Interviewer: The target is SsrA-binding protein, with this sequence: MTFRLIAENRKARFNYEIIEKIEAGIVLQGTEVKSIRAGKMTLADSYAVVNREELYWLNGQIAHYEHGNIHNHEPFRSRKLLLRHKEISRLIGLVKEKGLSIIPLRAYWKGSKVKLELGIAKGKKLYDKRATTKERDWQREKQRILKTNH

The starting minibinder is: GKEEELEELRKEIKKLLKRLAKLFKKKEKEKKGEDKKKLEIEFSAVQREIKKLRKKYIKLLSEISGDLEESKRITSQEFERFANKFFREADKQ

A model of the two together, with the target as the first chain:
């Protein structure tokens, strides 16, 4: 079975420390599959959320299929990710207990199916620096931003 | 000041993320095809508005910090964490 890359989230490893990778399927509509064949899938700034013991890909873009009619998909629609139940349960625990993020890294064809490689990720650490008053204010604001996410 | 504008944008994005989570819950419960489609359209519209406001937030944060790439990184982490929080809260209701 061969793999063919569709899209890559190149910024992810600059933004996150990737602790673990896991493969998921994606529930897609027919027009979405057609757009993906035309190379119109974007992973940047997207992420996964947990809802009702399931995992969903949010803020991912699959452009309109050019020849689609009134049944074309919404480009930023939420899409259910397909994982084994055991895998989902483990990921839910990691998100809840460790504050880890689930970030798409790559999308690819695996045979006739689209797969998404997910990274279980932690935001990268910042080194504290001695700084001017402006830099200290910025470091304080960064700490405030990061704390309010919890 | 710019700090006040940043805080107002943050509050607005948080409101939209909370709305997004509520729309998701409604959409998952809806069984009728046309009503579900309408909710999906609204969900996508809210996501587009969030994206627009995120761009403004990043621009403003980068003007304060002098570091565009760091501003993008922090913004992504912050709002991904808010999204997960609000989706968990909506799930509990």

Designer: None of these binders has been made or assayed; structures and outcomes alike are computed.

Interviewer: What does R81I do, in the binder's third helix?

Designer: Predicted affinity stays about level. Arginine and isoleucine both only graze target G99, which suggests there is little contact to lose. R81 stays.

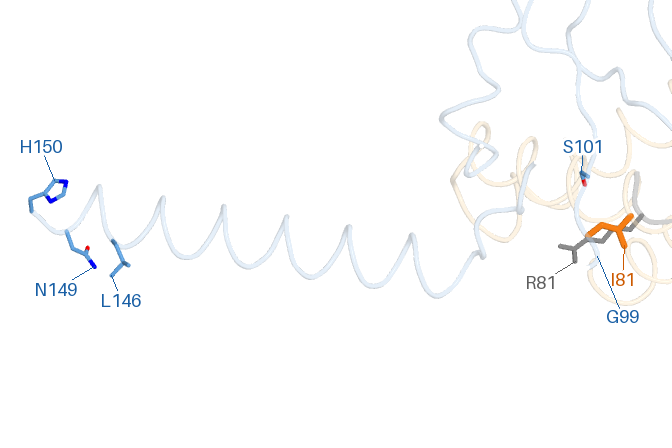
R81I near target G99 and L146, with the old side chain gray, the new one orange and target residues blue. Only one of the repeated predictions is pictured each time, with dashes for its possible hydrogen bonds; a bond that most other predictions lack is treated as absent in the text.

Interviewer: And A83F, in the same helix?

Designer: Predicted affinity decreases sharply. Alanine rests against target Y47, whereas the variant has no reliable pose. The ring probably needs more room than the site offers, so A83 remains.

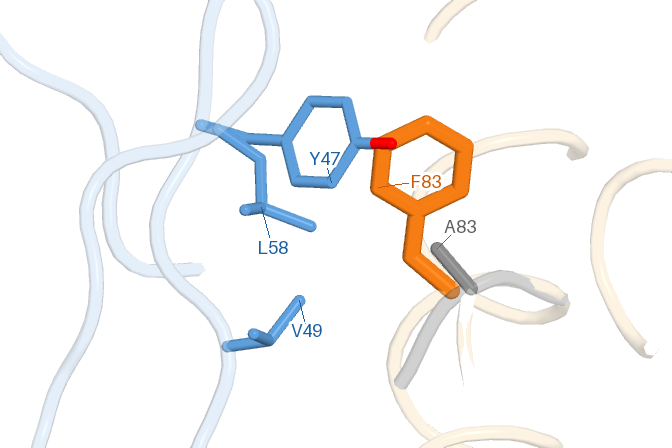
A83F laid onto the earlier pose, beside target Y47, V49 and L58.

Interviewer: What about R81K?

Designer: There is little change in predicted affinity. Lysine preserves the positive charge and the glancing contact with target G99. Elsewhere, a salt bridge to target K11 appears and one to R52 disappears. The incumbent stands.

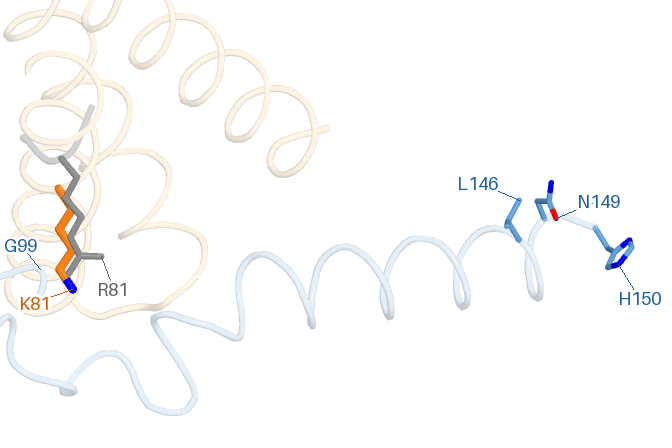
R81K near target G99 and L146.

Interviewer: How does I41K fare, in the second helix?

Designer: Predicted affinity increases, and this variant becomes the incumbent. Isoleucine lies against target E74, while lysine only brushes it. A positive charge may suit that acidic neighbor better than a hydrocarbon, though no salt bridge appears and the pose also shifts.

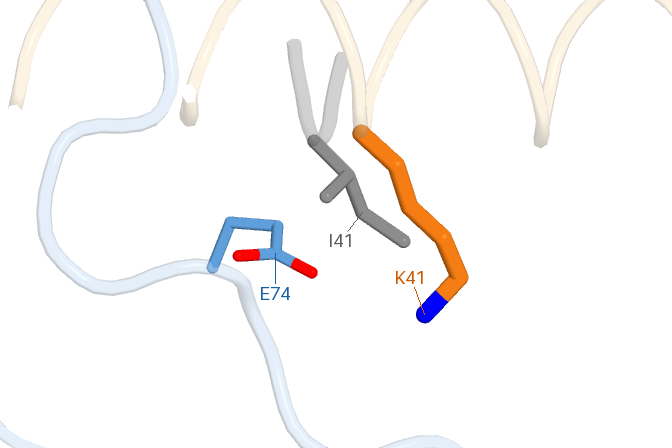
I41K beside target E74.

Interviewer: Suppose E3I, I64V and G66P come together?

Designer: Predicted affinity decreases steeply, and the set is dropped. These positions, in the first helix, second helix and a loop, have no steady target contacts beforehand, and the variant cannot be placed with confidence. Proline might strain the loop, but no substitution is isolated.

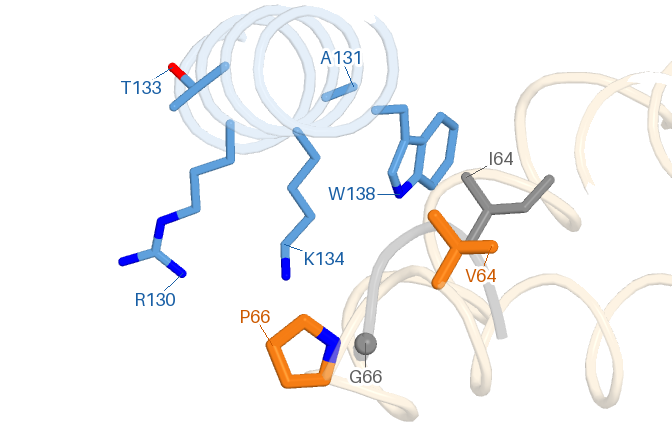
I64V and G66P near target K134 and W138.

Interviewer: And F43L, I64V and Q77K?

Designer: A large decrease in predicted affinity, with no dependable pose. In the incumbent, which stays, F43 presses on target S78, while Q77 hydrogen-bonds to the backbone of target N15 and touches Y16. Disturbing either site could explain the loss.

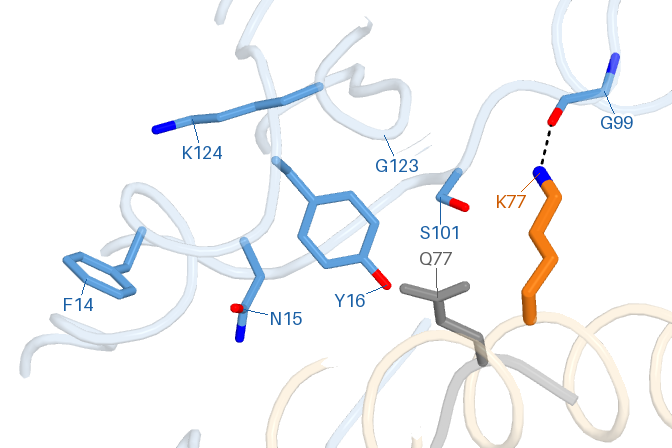
Q77K near target N15, Y16 and G123.

Interviewer: What happens with F79M, in the third helix?

Designer: It increases predicted affinity and is carried forward. Neither phenylalanine nor the more flexible methionine steadily touches the target. The pose moves, but the contacts don't explain the gain.

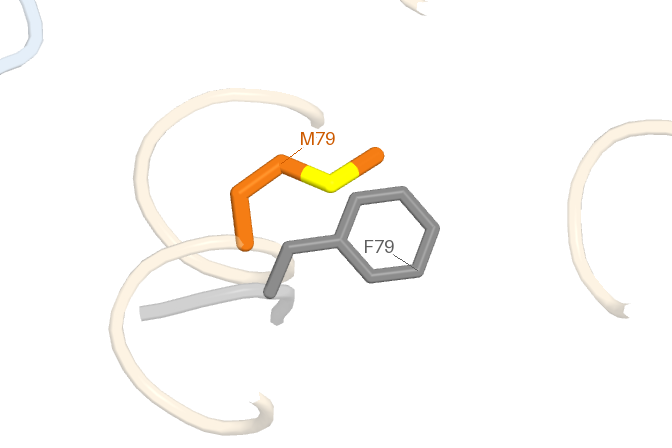
F79M, with no target residue close enough to draw.

Interviewer: What about R73S, also in that helix?

Designer: Predicted affinity hardly moves. Arginine's packing against target N15 gives way to a hydrogen bond from the small serine, in a shifted pose. That may be an even trade, and the incumbent is unchanged.

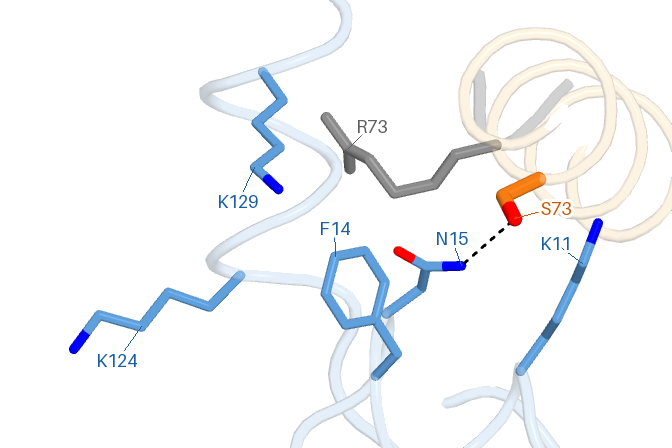
R73S near target F14 and N15.

Interviewer: How about R10L and L17P in the first helix, with N84R in the third?

Designer: Predicted affinity decreases greatly, no clear pose emerges, and none is kept. R10 has no steady contact and L17 only skims target Y47, but proline could break the helix. Arginine could also disrupt N84's hydrogen bond to the target's A48 backbone and its fit against V49.

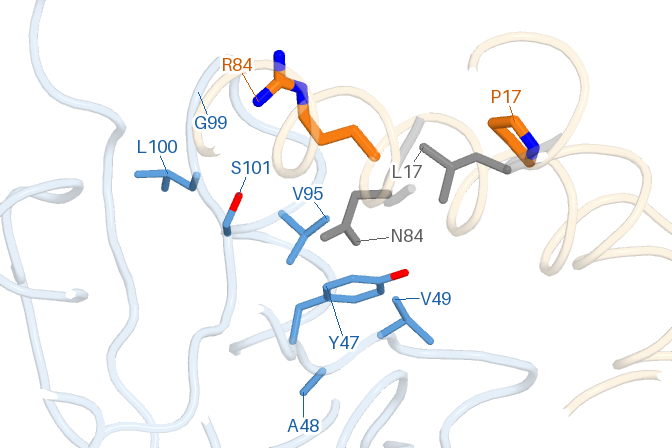
N84R and L17P near target Y47, A48 and V49.

Interviewer: What do E28L, R73S and E80P do together?

Designer: Predicted affinity increases, and all three join the incumbent. L28, in the first helix, lightly touches target N51 and Y56, as glutamate does. S73 hydrogen-bonds to target N15 and meets F14. P80 gives up glutamate's hydrogen bond to target S101 but still nestles against it and Y47, while binder N84 gains a bond to the target's V50 backbone. Compact proline may let this face settle better, though the credit belongs to the set.

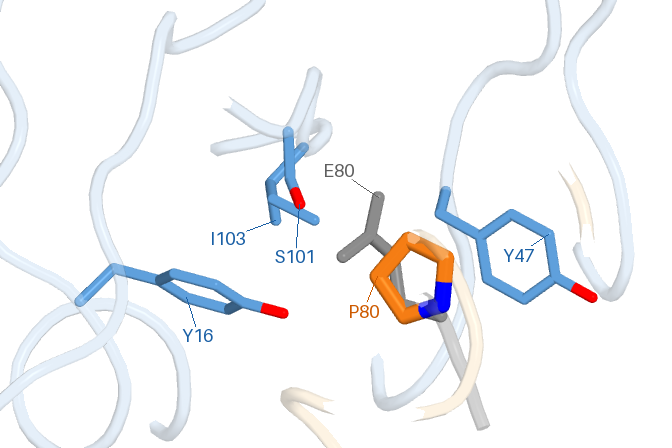
E80P near target Y47 and S101.

Interviewer: And P80Y?

Designer: That brings a large decrease in predicted affinity, so proline stays. Tyrosine still contacts target Y47 and S101, and even adds hydrogen bonds to the A48 and I102 backbones. But the pose shifts, and binder S76 and N84 lose their bonds to target Y16 and A48, respectively. Its bulk plausibly unseats its neighbors.

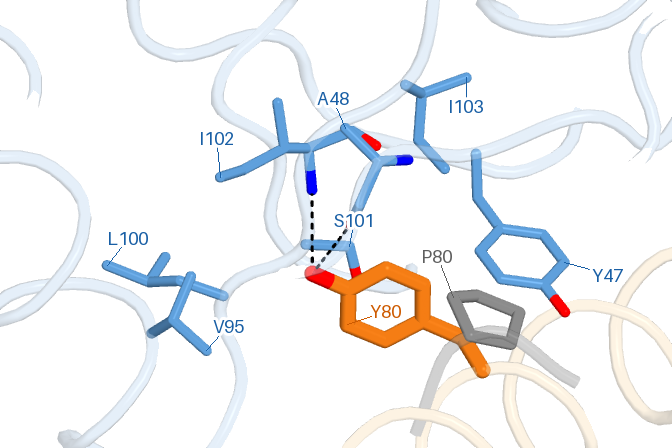
P80Y near target Y47, A48, S101 and I102.

Interviewer: What comes of F24Y, E78A and R81K?

Designer: Predicted affinity is essentially unchanged, and the incumbent holds. Either ring at position 24, in the first helix, lies against target N51, Y56 and S78, so the added hydroxyl seems to offer little. Position 78 has no steady contact either way, and 81 stays marginal.

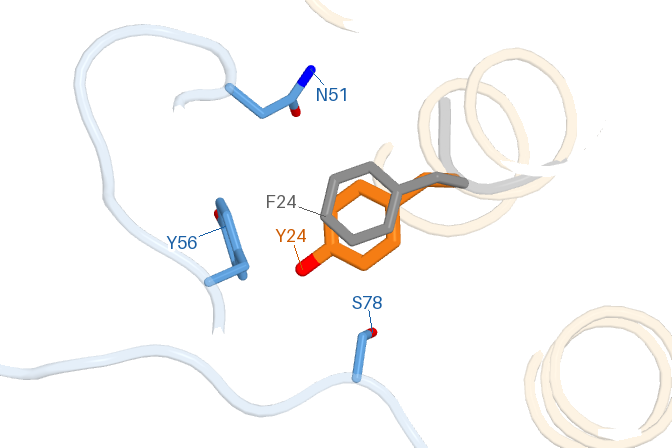
F24Y beside target N51, Y56 and S78.

Interviewer: And K22Q, in the first helix?

Designer: It leaves predicted affinity about where it is and isn't adopted. Neither side chain steadily reaches the target, so the charge probably matters little.

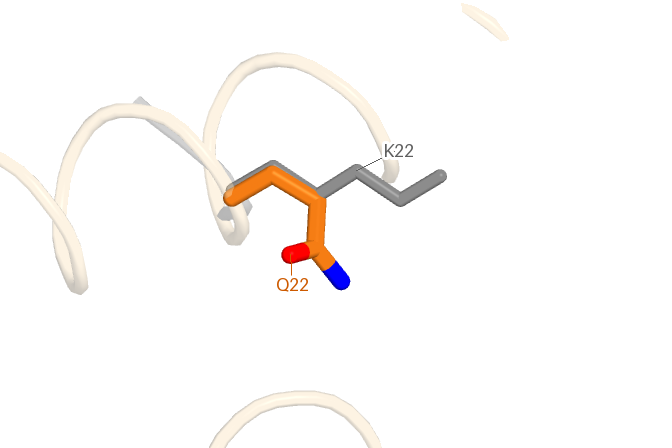
K22Q, with no target residue close enough to draw.

Interviewer: What does R48E do, in the second helix?

Designer: Predicted affinity is much the same despite the charge reversal. Glutamate leans on target F76, where arginine has no steady contact, but binder K72 now approaches the similarly positive target K11. These effects may be small or offsetting. R48 remains.

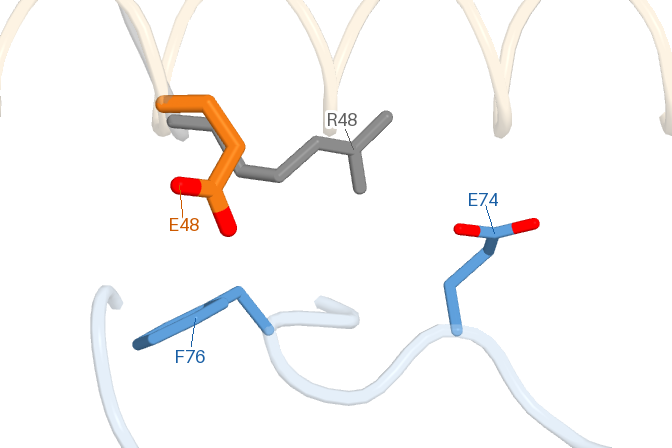
R48E near target E74 and F76.

Interviewer: How do E78T, A83L and F87M fare, all in the third helix?

Designer: Predicted affinity decreases markedly, and they are discarded. T78 gains contact with target I145, and L83 reaches target V49 as well as Y47. However, M87 only skims target V49 and L58, which phenylalanine covers, and binder N84 and D91 lose hydrogen bonds to the target backbone. Crowding at 83 would agree with A83F, but losing the ring at 87 could matter too.

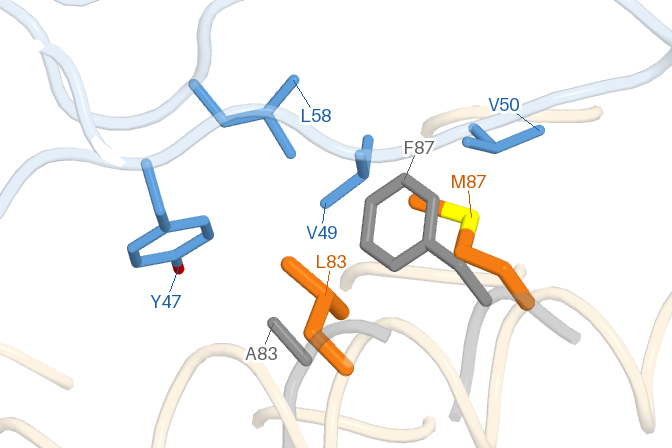
A83L and F87M near target Y47, V49 and L58.

Interviewer: What about F24H, with K37H and K51N in the second helix?

Designer: Predicted affinity increases, making this the incumbent. H24 keeps a ring against target N51 and Y56 and adds hydrogen bonds to target N51 and S78. Binder position 51 exchanges a faint touch on target F76 for a hydrogen bond to target N59. Position 37 has no steady contact either way. The new bonds may help, as may a salt bridge from binder E7 to target R144, but their effects aren't separated.

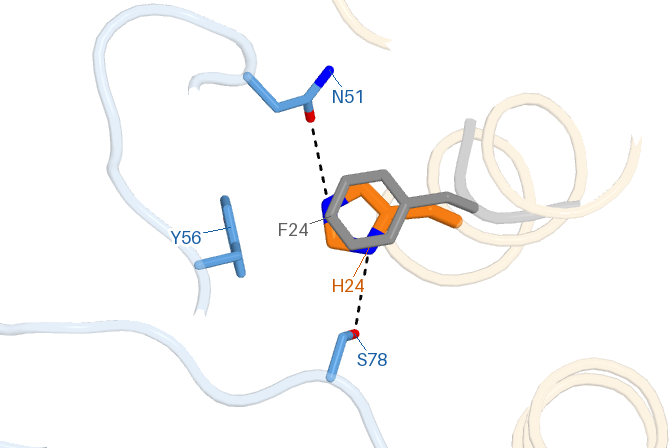
F24H beside target N51, Y56 and S78.

Interviewer: And D91E, near the binder's C-terminus?

Designer: No real change in predicted affinity, so D91 stays. Both acids lie against target R52 and hydrogen-bond to its backbone, suggesting the extra length is tolerated.

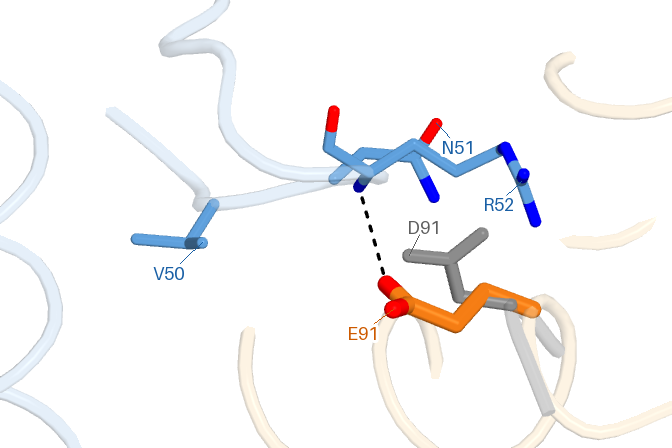
D91E near target N51 and R52.

Interviewer: What does H24L do?

Designer: Predicted affinity holds roughly steady, and H24 is retained. Leucine loses the hydrogen bonds to target N51 and S78 but still fits against target N51 and Y56. Packing may therefore matter more here than histidine's bonds.

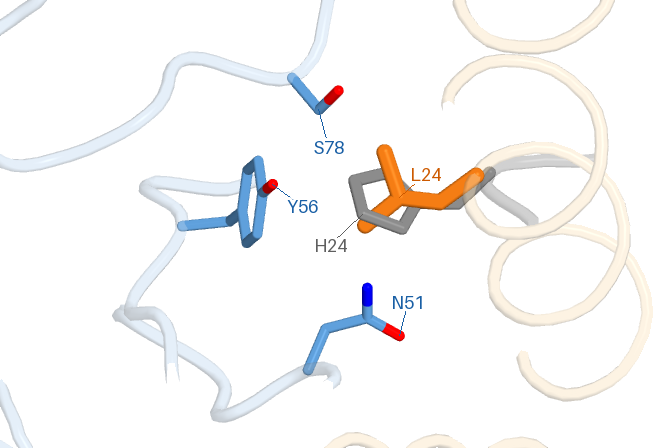
H24L beside target N51, Y56 and S78.

Interviewer: Which design comes out best overall?

Designer: The one carrying F24H, E28L, K37H, I41K, K51N, R73S, F79M and E80P. Its predicted affinity is far above the starting design's, and its interface is modelled with confidence.

Its sequence is: GKEEELEELRKEIKKLLKRLAKLHKKKLKEKKGEDKHKLEKEFSAVQREINKLRKKYIKLLSEISGDLEESKSITSQEMPRFANKFFREADKQ

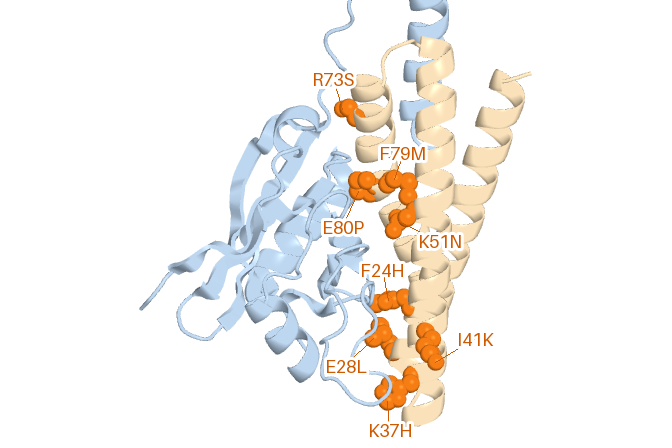
The final complex, with the target pale blue, the binder pale orange and substituted side chains as orange spheres.

Interviewer: So what does this target want from a binder?

Designer: The predictions favor a third helix fitted closely to the target's strands. That means compact residues at binder positions 80 and 83 against target Y47, asparagine at 84 bonding to the target's A48 and V50 backbones, and probably phenylalanine at 87 over target V49 and L58. On either side, polar S73 and Q77 bond to target N15, and either acid at 91 bonds to the target's R52 backbone. The preferences at 77, 84 and 87 are less certain, since those positions change only in combinations.

On the other helices, the predictions favor lysine over isoleucine at 41, near target E74, and accept a ring or leucine at 24, against target N51 and Y56. They also prefer methionine at 79, for reasons the contacts don't reveal, and are indifferent to the substitutions tried at 22, 48 and 81.

They argue against bulk at 80 and 83, even when it adds contacts. Proline needs judging site by site: it is accommodated at 80, while the variants carrying it at 17 or 66 lose much of their predicted affinity.